# Designing an antibody Fv against acyl carrier protein

Target, acyl carrier protein: MDIFEKVKQIIVDQLGVDEEEVTMETSFEDLNADSLDIVELIMALEEEFELEIPDEDAEKITTVADAVEYIKNRV

Starting heavy (HC) and light (LC) chains, each numbered sequentially: VH: EVQLVESGGGLVQPGGSLRLSCAASGFPGRSYLDTWVRQAPGKGLEWVSYILTLISAIYYADSVKGRFTISRDNSKNTLYLQMNSLRAEDTAVYYCARYEFPRSGKRRMVWGQGTLVTVSS VL: DIQMTQSPSSLSASVGDRVTITCQASQDNIKRFNWYQQKPGKAPKLLIYDISKLQTGVPSRFSGSGSGTDFTFTISSLQPEDIATYYCQQISNNSMTFGQGTKVEIK

Modelled complex:
Amino acid sequence: MDIFEKVKQIIVDQLGVDEEEVTMETSFEDLNADSLDIVELIMALEEEFELEIPDEDAEKITTVADAVEYIKNRV
Amino acid sequence: EVQLVESGGGLVQPGGSLRLSCAASGFPGRSYLDTWVRQAPGKGLEWVSYILTLISAIYYADSVKGRFTISRDNSKNTLYLQMNSLRAEDTAVYYCARYEFPRSGKRRMVWGQGTLVTVSS
Amino acid sequence: DIQMTQSPSSLSASVGDRVTITCQASQDNIKRFNWYQQKPGKAPKLLIYDISKLQTGVPSRFSGSGSGTDFTFTISSLQPEDIATYYCQQISNNSMTFGQGTKVEIK
């Protein structure tokens, strides 16, 4: 399963949104994610991809593309 | 094996200050949310403050806002609560607790044993 | 500021009885809802997380359910070691709130 599809599934599961709402251009704000949602989402990504995302990097991950690109560069 | 240990409680006069510490050890996963919760003698649990990891968000209960400051030292794996302008109604056992997101995906909430703060003349 | 109204404040039941405790939140959209057990002189112990999920090592006689503003905690068959005070808890995007607690005693 490619990285975007894994990230999309995590977003769908964590936020309870439809798959059609999640594209590379989608922001977490577009999905009505609050700060608790964002922290949980990033931690779910860390677990799925076995990464550790420093706080300064996590603050910059605001879109689906941000997450996918971050992961691609480190897996 | 996982453990949170509070310290720094004691007797203090109204208007005084105390700093509580909560040392964490044995945790395999990253902290998601660290919190202070207090319990006055014979009363229920009352949330004091929490700090989120990753986005550095800090929140306080209205009853302590402006008087208490939560902080964390990641190098010592220790959570702090600076308590200023203490009042009699702040008398309580103060617990720290950590909500963690371990690699297995299961959430975990661990509590310390508590430290007593008594605010009395 | 989300308030949690927990009922009843205390109850007495016999060993083997079904015990039910409820919490009502002042707002909906609660994303994290937990139940704790606390025995005198001890820290709280997590029993149920995320409304209905049983924490590892917790007996299956404990369960939780709910949606919206109404949440229920159940002990299917009360045991002597279940004498304690029980608390509901919500965690939201800038606050955390506990119910007032329910003291459970054996008749």
């Amino acid at each position: 399963m490619d990285i975007f599809e894994k990230v999309k599934q995590i977003i769908v599961d964590q936020l309870g949104v439809d798959e059609e709402e999640v594209t590379m251009e989608t922001s977490f704000e577009d999905l009505n994610a609050d700060s608790l949602d964002i922290v949980e989402l990033i931690m779910a990504l860390e677990e799925e991809f076995e990464l550790e995302i420093p706080d300064e990097d996590a603050e910059k991950i605001t879109t689906v593309a941000d997450a996918v690109e971050y992961i691609k560069n480190r897996v | 094996e996982v453990q949170l240990v509070e310290s720094g409680g004691g007797l203090v006069q109204p208007g005084g200050s105390l700093r509580l510490s909560c040392a964490a050890s044995g945790f395999p996963g990253r902290s998601y949310l660290d919190t202070w919760v207090r319990q006055a003698p014979g009363k229920g649990l009352e949330w004091v403050s929490y700090i989120l990891t990753l986005i550095s968000a800090i929140y306080y209960a209205d009853s302590v806002k402006g008087r208490f400051t939560i902080s964390r030292d990641n190098s010592k794996n220790t959570l702090y609560l600076q308590m200023n302008s203490l009042r009699a109604e702040d008398t309580a056992v103060y617990y720290c607790a950590r909500y963690e997101f371990p690699r297995s995906g299961k959430r975990r909430m661990v509590w310390g044993q508590g430290t007593l703060v008594t605010v009395s003349s | 500021d989300i308030q949690m109204t927990q009922s009843p404040s205390s109850l007495s039941a016999s060993v083997g009885d079904r015990v039910t405790i409820t919490c009502q939140a002042s707002q909906d959209n609660i994303k994290r809802f937990n139940w704790y057990q606390q025995k005198p002189g001890k820290a709280p112990k997590l029993l149920i997380y995320d409304i209905s999920k049983l924490q590892t090592g917790v007996p299956s006689r404990f369960s939780g359910s709910g949606s919206g503003t109404d949440f229920t905690f159940t002990i299917s068959s009360l045991q002597p070691e279940d004498i304690a005070t029980y608390y509901c808890q919500q965690i939201s995007n800038n606050s955390m709130t506990f119910g007032q607690g329910t003291k459970v005693e054996i008749k």

Every structure and outcome here is a computed prediction, unconfirmed by experiment.

## Mutant 1

HC Arg30 packs against target Met43 and pairs with Glu46 and Asp55, while HC Leu33 and LC Ile91 graze target Leu36. What does HC Arg30Lys + HC Leu33Met + LC Ile91Asn do to the interaction?

It is predicted to tighten, and this mutant becomes the template for further changes. HC Lys30 keeps target Met43 and Glu46 but releases Asp55, and HC Tyr59 settles against target Ser35. The contacts do not clearly explain the gain.

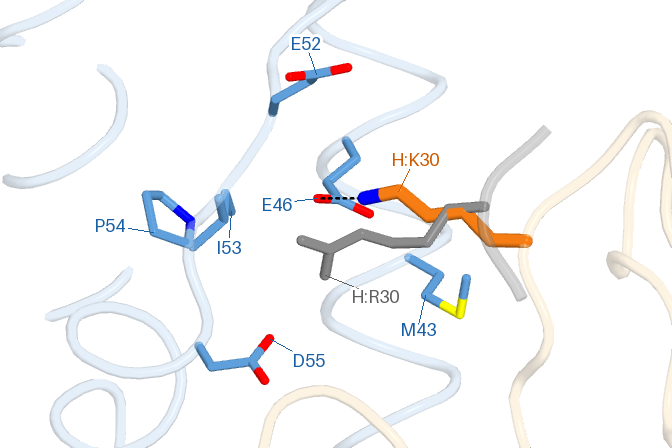
HC Arg30Lys near target Met43, Glu46 and Asp55, with the old side chain gray, the new one orange and target residues blue. The close-ups each come from a single predicted structure, whose polar contacts are dashed; the description keeps to bonds found in a majority of the models.

## Mutant 2

HC Leu54 lies against target Val39, Ile42, Met43 and Ala58. HC Arg107 pairs with target Glu40, and LC Arg32 with target Asp34 and Asp37. Is HC Leu54Ile + HC Arg107Thr + LC Arg32Ala a gain, a loss or neutral?

A large predicted loss. HC Ile54 keeps most of the packing, but both arginines' salt bridges vanish and the pose shifts. Removing positive charge from this acidic surface is the likely cost.

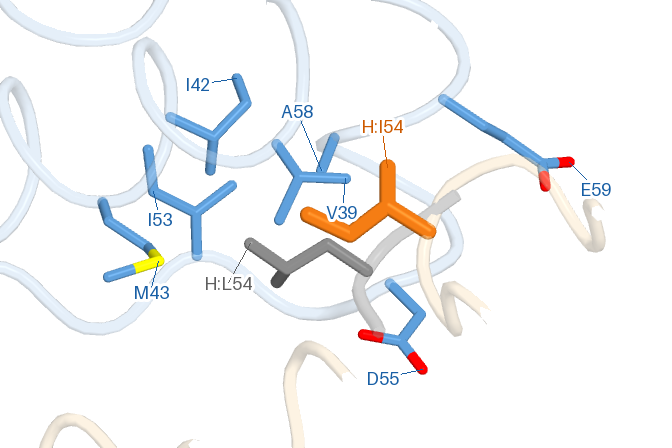
HC Leu54Ile near target Val39, Ile42, Met43 and Ala58.

## Mutant 3

HC Ser31 and Pro102 have no lasting contact, while HC Arg107 pairs with target Glu40. Is HC Ser31Tyr + HC Pro102Leu + HC Arg107Lys better than the template, worse or the same?

Better, as modelled, so it becomes the template. HC Tyr31 covers target Met43 and hydrogen-bonds to Glu46, HC Leu102 brushes target Met43, and HC Lys107 preserves the salt bridge. The added coverage may help, though no substitution is tested alone.

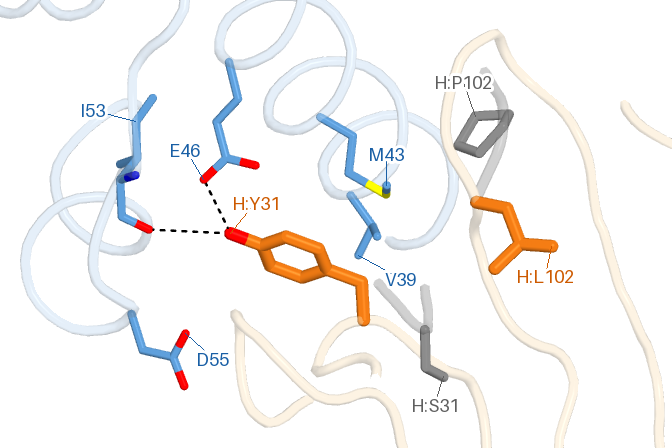
HC Ser31Tyr + HC Pro102Leu near target Met43 and Glu46.

## Mutant 4

HC Ser56 grazes target Glu59, HC Lys107 pairs with target Glu40, and LC Lys53 makes no stable contact. Does HC Ser56Gly + HC Lys107Arg + LC Lys53Asn favour or disfavour the complex?

The prediction disfavours it. HC Arg107 still pairs with target Glu40, but HC Arg103 and Ser104 lose their polar bonds to target Glu47, suggesting a disturbed CDR-H3 loop.

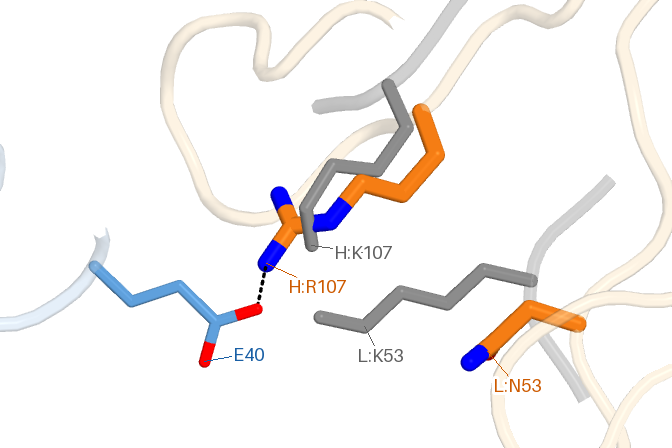
HC Lys107Arg + LC Lys53Asn, shown with target Glu40.

## Mutant 5

HC Ile55 rests on target Ser35 and Ile38, HC Arg103 pairs with target Glu47, and LC Ser95 has no steady partner. How does HC Ile55Gly + HC Arg103Ser + LC Ser95Ile affect the interaction?

It is predicted to hold, and the template stays. Both HC positions give up their contacts, but HC Leu54 reaches target Ile38 and HC Lys30 pairs with target Glu46, perhaps compensating.

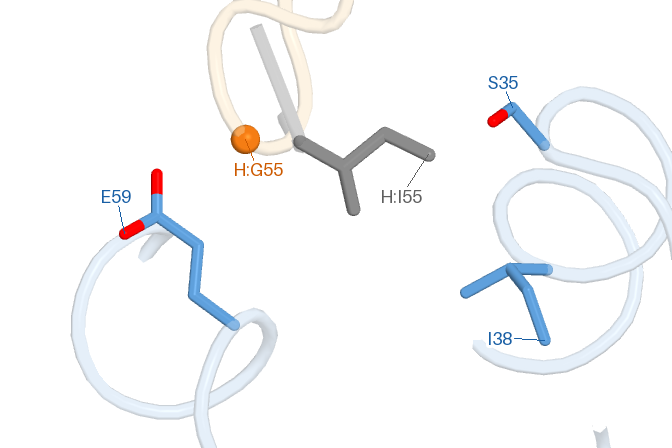
HC Ile55Gly near target Ser35, Ile38 and Glu59.

## Mutant 6

HC Ser104 hydrogen-bonds to target Glu47, HC Lys107 pairs with target Glu40, and LC Asn91 skims target Leu36. Does HC Ser104Asn + HC Lys107Tyr + LC Asn91Phe count as gain, loss or neutral?

A large computed loss. HC Asn104 lets go, and HC Tyr107 offers target Glu40 only an uncharged hydrogen bond. LC Phe91 packs against target Leu36 while HC Tyr50 leaves it. The missing charge plausibly contributes.

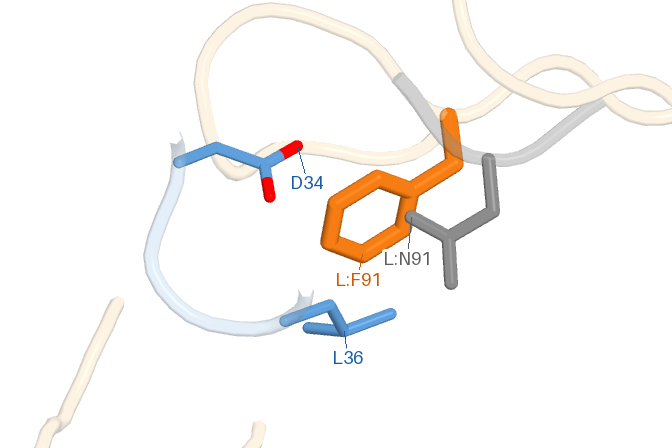
LC Asn91Phe near target Asp34 and Leu36.

## Mutant 7

HC Tyr31 contacts target Met43 and Glu46, HC Ile55 target Ser35 and Ile38, and HC Ser56 just reaches target Glu59. Is HC Tyr31Asn + HC Ile55Val + HC Ser56Gly better, worse or the same?

About the same in prediction, leaving the template unchanged. HC Asn31 retains target Met43, and HC Val55 moves onto target Val39. The tyrosine's hydrogen bond therefore seems dispensable.

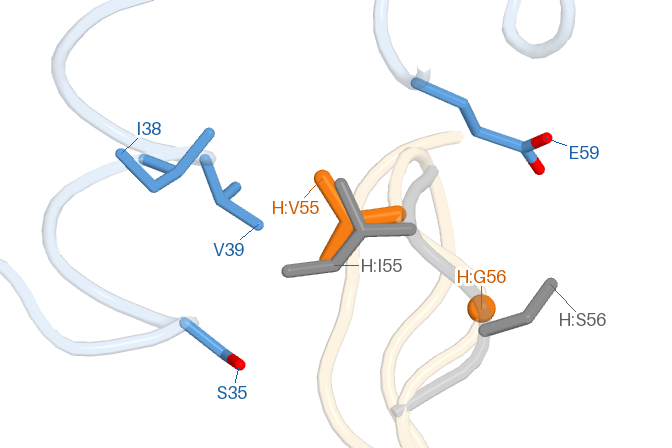
HC Ile55Val + HC Ser56Gly near target Ser35, Ile38, Val39 and Glu59.

## Mutant 8

HC Ile55 meets target Ser35 and Ile38, and HC Ala57 brushes target Ser35. LC Arg32 pairs with target Asp34 and Asp37. Is complex formation favoured by HC Ile55His + HC Ala57Gly + LC Arg32Asn?

No, it is predicted to be disfavoured. HC His55 packs against target Ile38 and Glu59, and HC Gly57 loses touch. Neutral LC Asn32 cannot replace the salt bridges, probably the main cost.

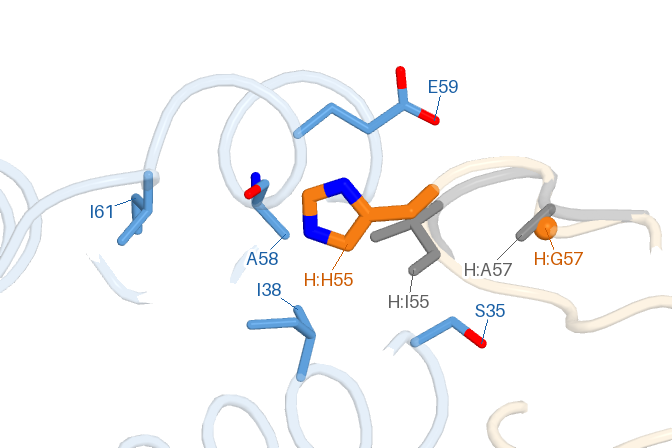
HC Ile55His + HC Ala57Gly near target Ser35, Ile38 and Glu59.

## Mutant 9

HC Leu52 sits on target Ser35 and Leu36. HC Arg103 pairs with target Glu47, and LC Arg32 with target Asp34 and Asp37. What does HC Leu52Trp + HC Arg103Tyr + LC Arg32Met do to the interaction?

The modelled interaction loosens greatly. HC Trp52 and Tyr103 add packing and hydrogen bonds, but the salt bridges go, and HC Met33 and Tyr50 leave target Leu36. Extra bulk apparently cannot make up for lost charge.

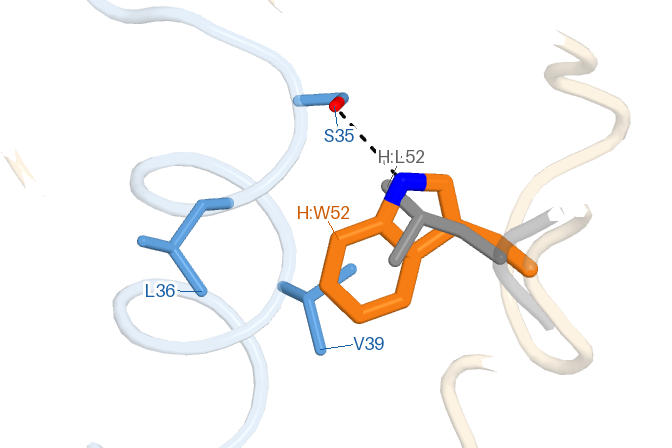
HC Leu52Trp near target Ser35, Leu36 and Val39.

## Mutant 10

HC Leu52 covers target Ser35 and Leu36, which HC Ala57 and LC Asn91 respectively graze. Is HC Leu52Tyr + HC Ala57Ser + LC Asn91Tyr a gain, a loss or neutral?

A predicted loss. Both tyrosines press on target Leu36, while HC Met33 and Tyr50 lose it. Large rings may crowd this spot.

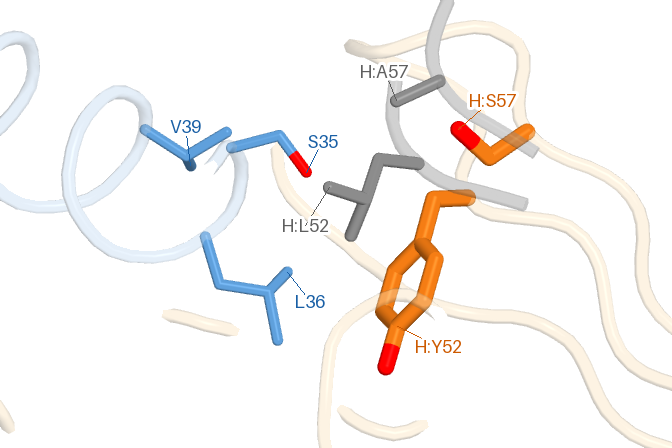
HC Leu52Tyr + HC Ala57Ser near target Ser35, Leu36 and Val39.

## Mutant 11

HC Leu54 lies against target Val39, Ile42, Asp55 and Ala58. HC Leu102 skims target Met43, and LC Ser92 target Asp34. How does HC Leu54Ser + HC Leu102Ser + LC Ser92Gly compare with the template?

Predicted binding is about the same, and the template stays. HC Ser54 sheds most of the packing, while HC Tyr31 gains target Val39 and HC Arg103 target Met43 and Ala44. Hydrophobic coverage may be transferable between loops.

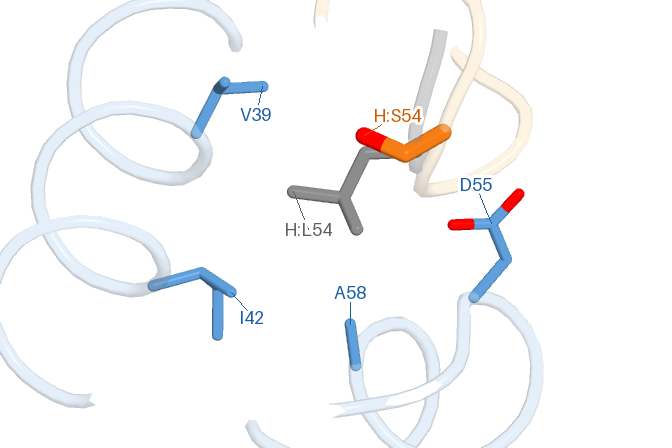
HC Leu54Ser near target Val39, Ile42, Asp55 and Ala58.

## Mutant 12

HC Ser56 brushes target Glu59, and HC Phe101 spans target Leu36, Val39, Glu40 and Met43. LC Arg32 pairs with target Asp34 and Asp37. Does HC Ser56Phe + HC Phe101Tyr + LC Arg32Gln favour or disfavour the complex?

It disfavours the modelled complex. HC Phe56 adds little, HC Tyr101 loses target Leu36, and LC Gln32 forms no salt bridge. Every replacement of LC Arg32 has accompanied a loss, suggesting that its charge matters.

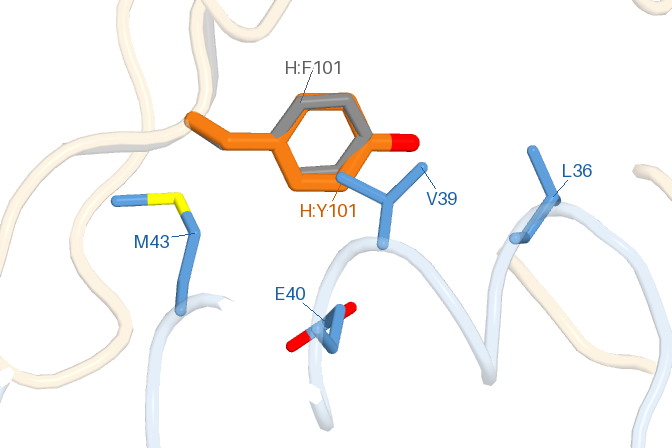
HC Phe101Tyr near target Leu36, Val39, Glu40 and Met43.

## Mutant 13

HC Lys30 grazes target Ile53, HC Arg103 pairs with target Glu47, and LC Ser92 skims target Asp34. What happens to the interaction with HC Lys30Pro + HC Arg103Thr + LC Ser92Val?

It is predicted to loosen. HC Pro30 loses contact, HC Thr103 hardly reaches target Glu47, and LC Asp50 sits close to like-charged target Glu40. HC Arg103 was replaceable in mutant 5, so losing both positive charges together may be the problem.

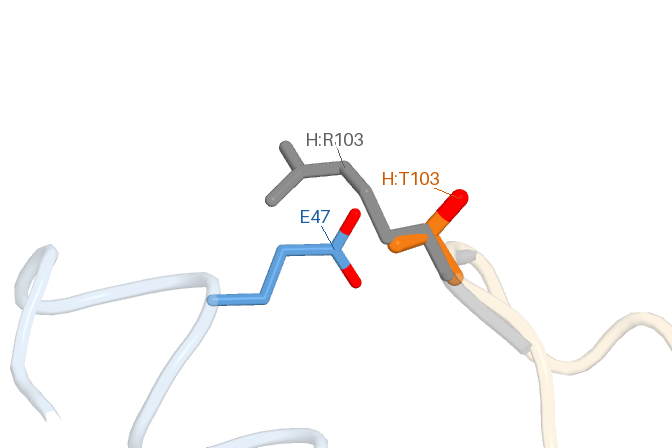
HC Arg103Thr near target Glu47.

## Mutant 14

HC Tyr50 rests on target Leu36, while HC Tyr59 and Ser104 hydrogen-bond to target Ser35 and Glu47 respectively. Is HC Tyr50Gly + HC Tyr59Phe + HC Ser104Arg a gain, a loss or neutral?

Neutral in prediction, so the template stays. HC Gly50 loses contact, HC Phe59 still packs, and HC Arg104 keeps the backbone hydrogen bond. The lost side-chain contacts appear nonessential.

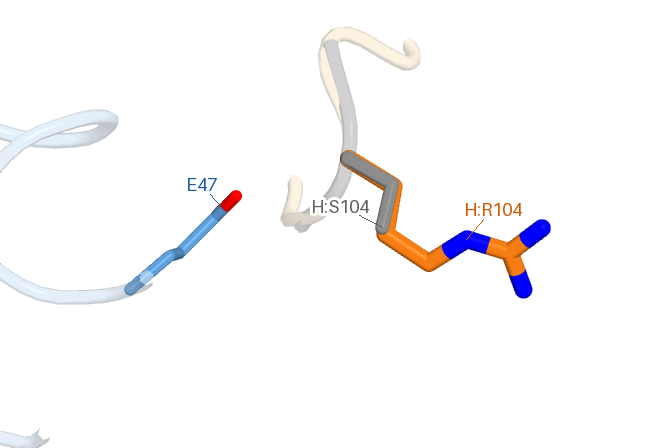
HC Ser104Arg near target Glu47.

## Mutant 15

HC Ile55 contacts target Ser35 and Ile38, HC Ala57 grazes target Ser35, and LC Gln55 has no stable contact. Is HC Ile55Leu + HC Ala57Pro + LC Gln55Glu better, worse or the same?

Better, by prediction, making it the template. HC Leu55 turns to target Glu59, HC Leu54 picks up target Ile38, and HC Lys30 pairs with target Glu46. HC Pro57 may stiffen CDR-H2, but similar contacts arose in mutant 5 without a gain, so the cause is uncertain.

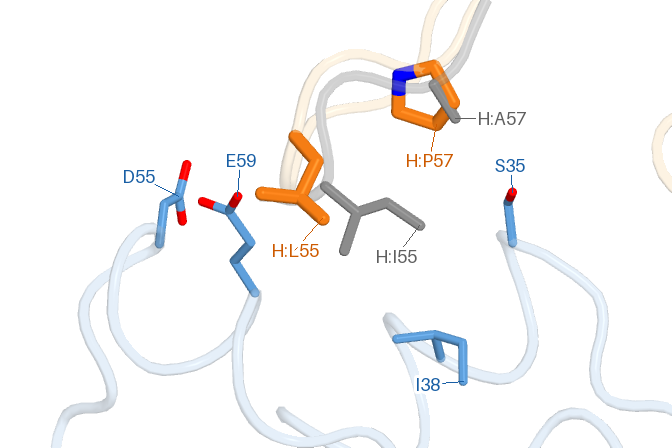
HC Ile55Leu + HC Ala57Pro near target Ser35, Ile38 and Glu59.

## What this target wants

The best design combines mutants 1, 3 and 15, and is predicted to bind far better than the start: VH: EVQLVESGGGLVQPGGSLRLSCAASGFPGKYYMDTWVRQAPGKGLEWVSYILTLLSPIYYADSVKGRFTISRDNSKNTLYLQMNSLRAEDTAVYYCARYEFLRSGKKRMVWGQGTLVTVSS VL: DIQMTQSPSSLSASVGDRVTITCQASQDNIKRFNWYQQKPGKAPKLLIYDISKLETGVPSRFSGSGSGTDFTFTISSLQPEDIATYYCQQNSNNSMTFGQGTKVEIK

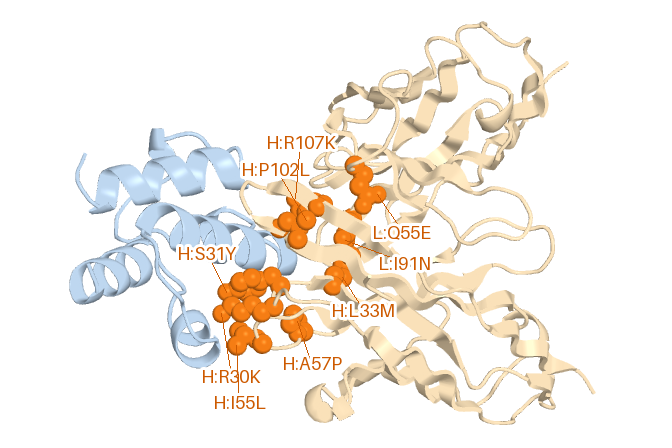
The final complex, with target pale blue, binder pale orange and changed side chains as orange spheres.

The predictions favour hydrophobic cover on the target's helical patch of Leu36, Val39, Ile42 and Met43, supplied chiefly by HC Phe101, Leu52, Leu54 and Tyr31. HC positions 31, 50, 54 and 55 tolerate smaller residues in the combinations tried.

Around that patch, they favour positive side chains facing the target's acids. The strongest cases are LC Arg32 against target Asp34 and Asp37, and HC Lys107 against target Glu40. LC Lys31, HC Lys30 and HC Arg103 add pairings with target Asp37, Glu46 and Glu47 respectively.

The predictions argue against neutral residues at LC 32 or HC 107, and against aromatic rings at HC 52 or LC 91, beside target Leu36. Because substitutions always come in groups, these preferences remain inferences.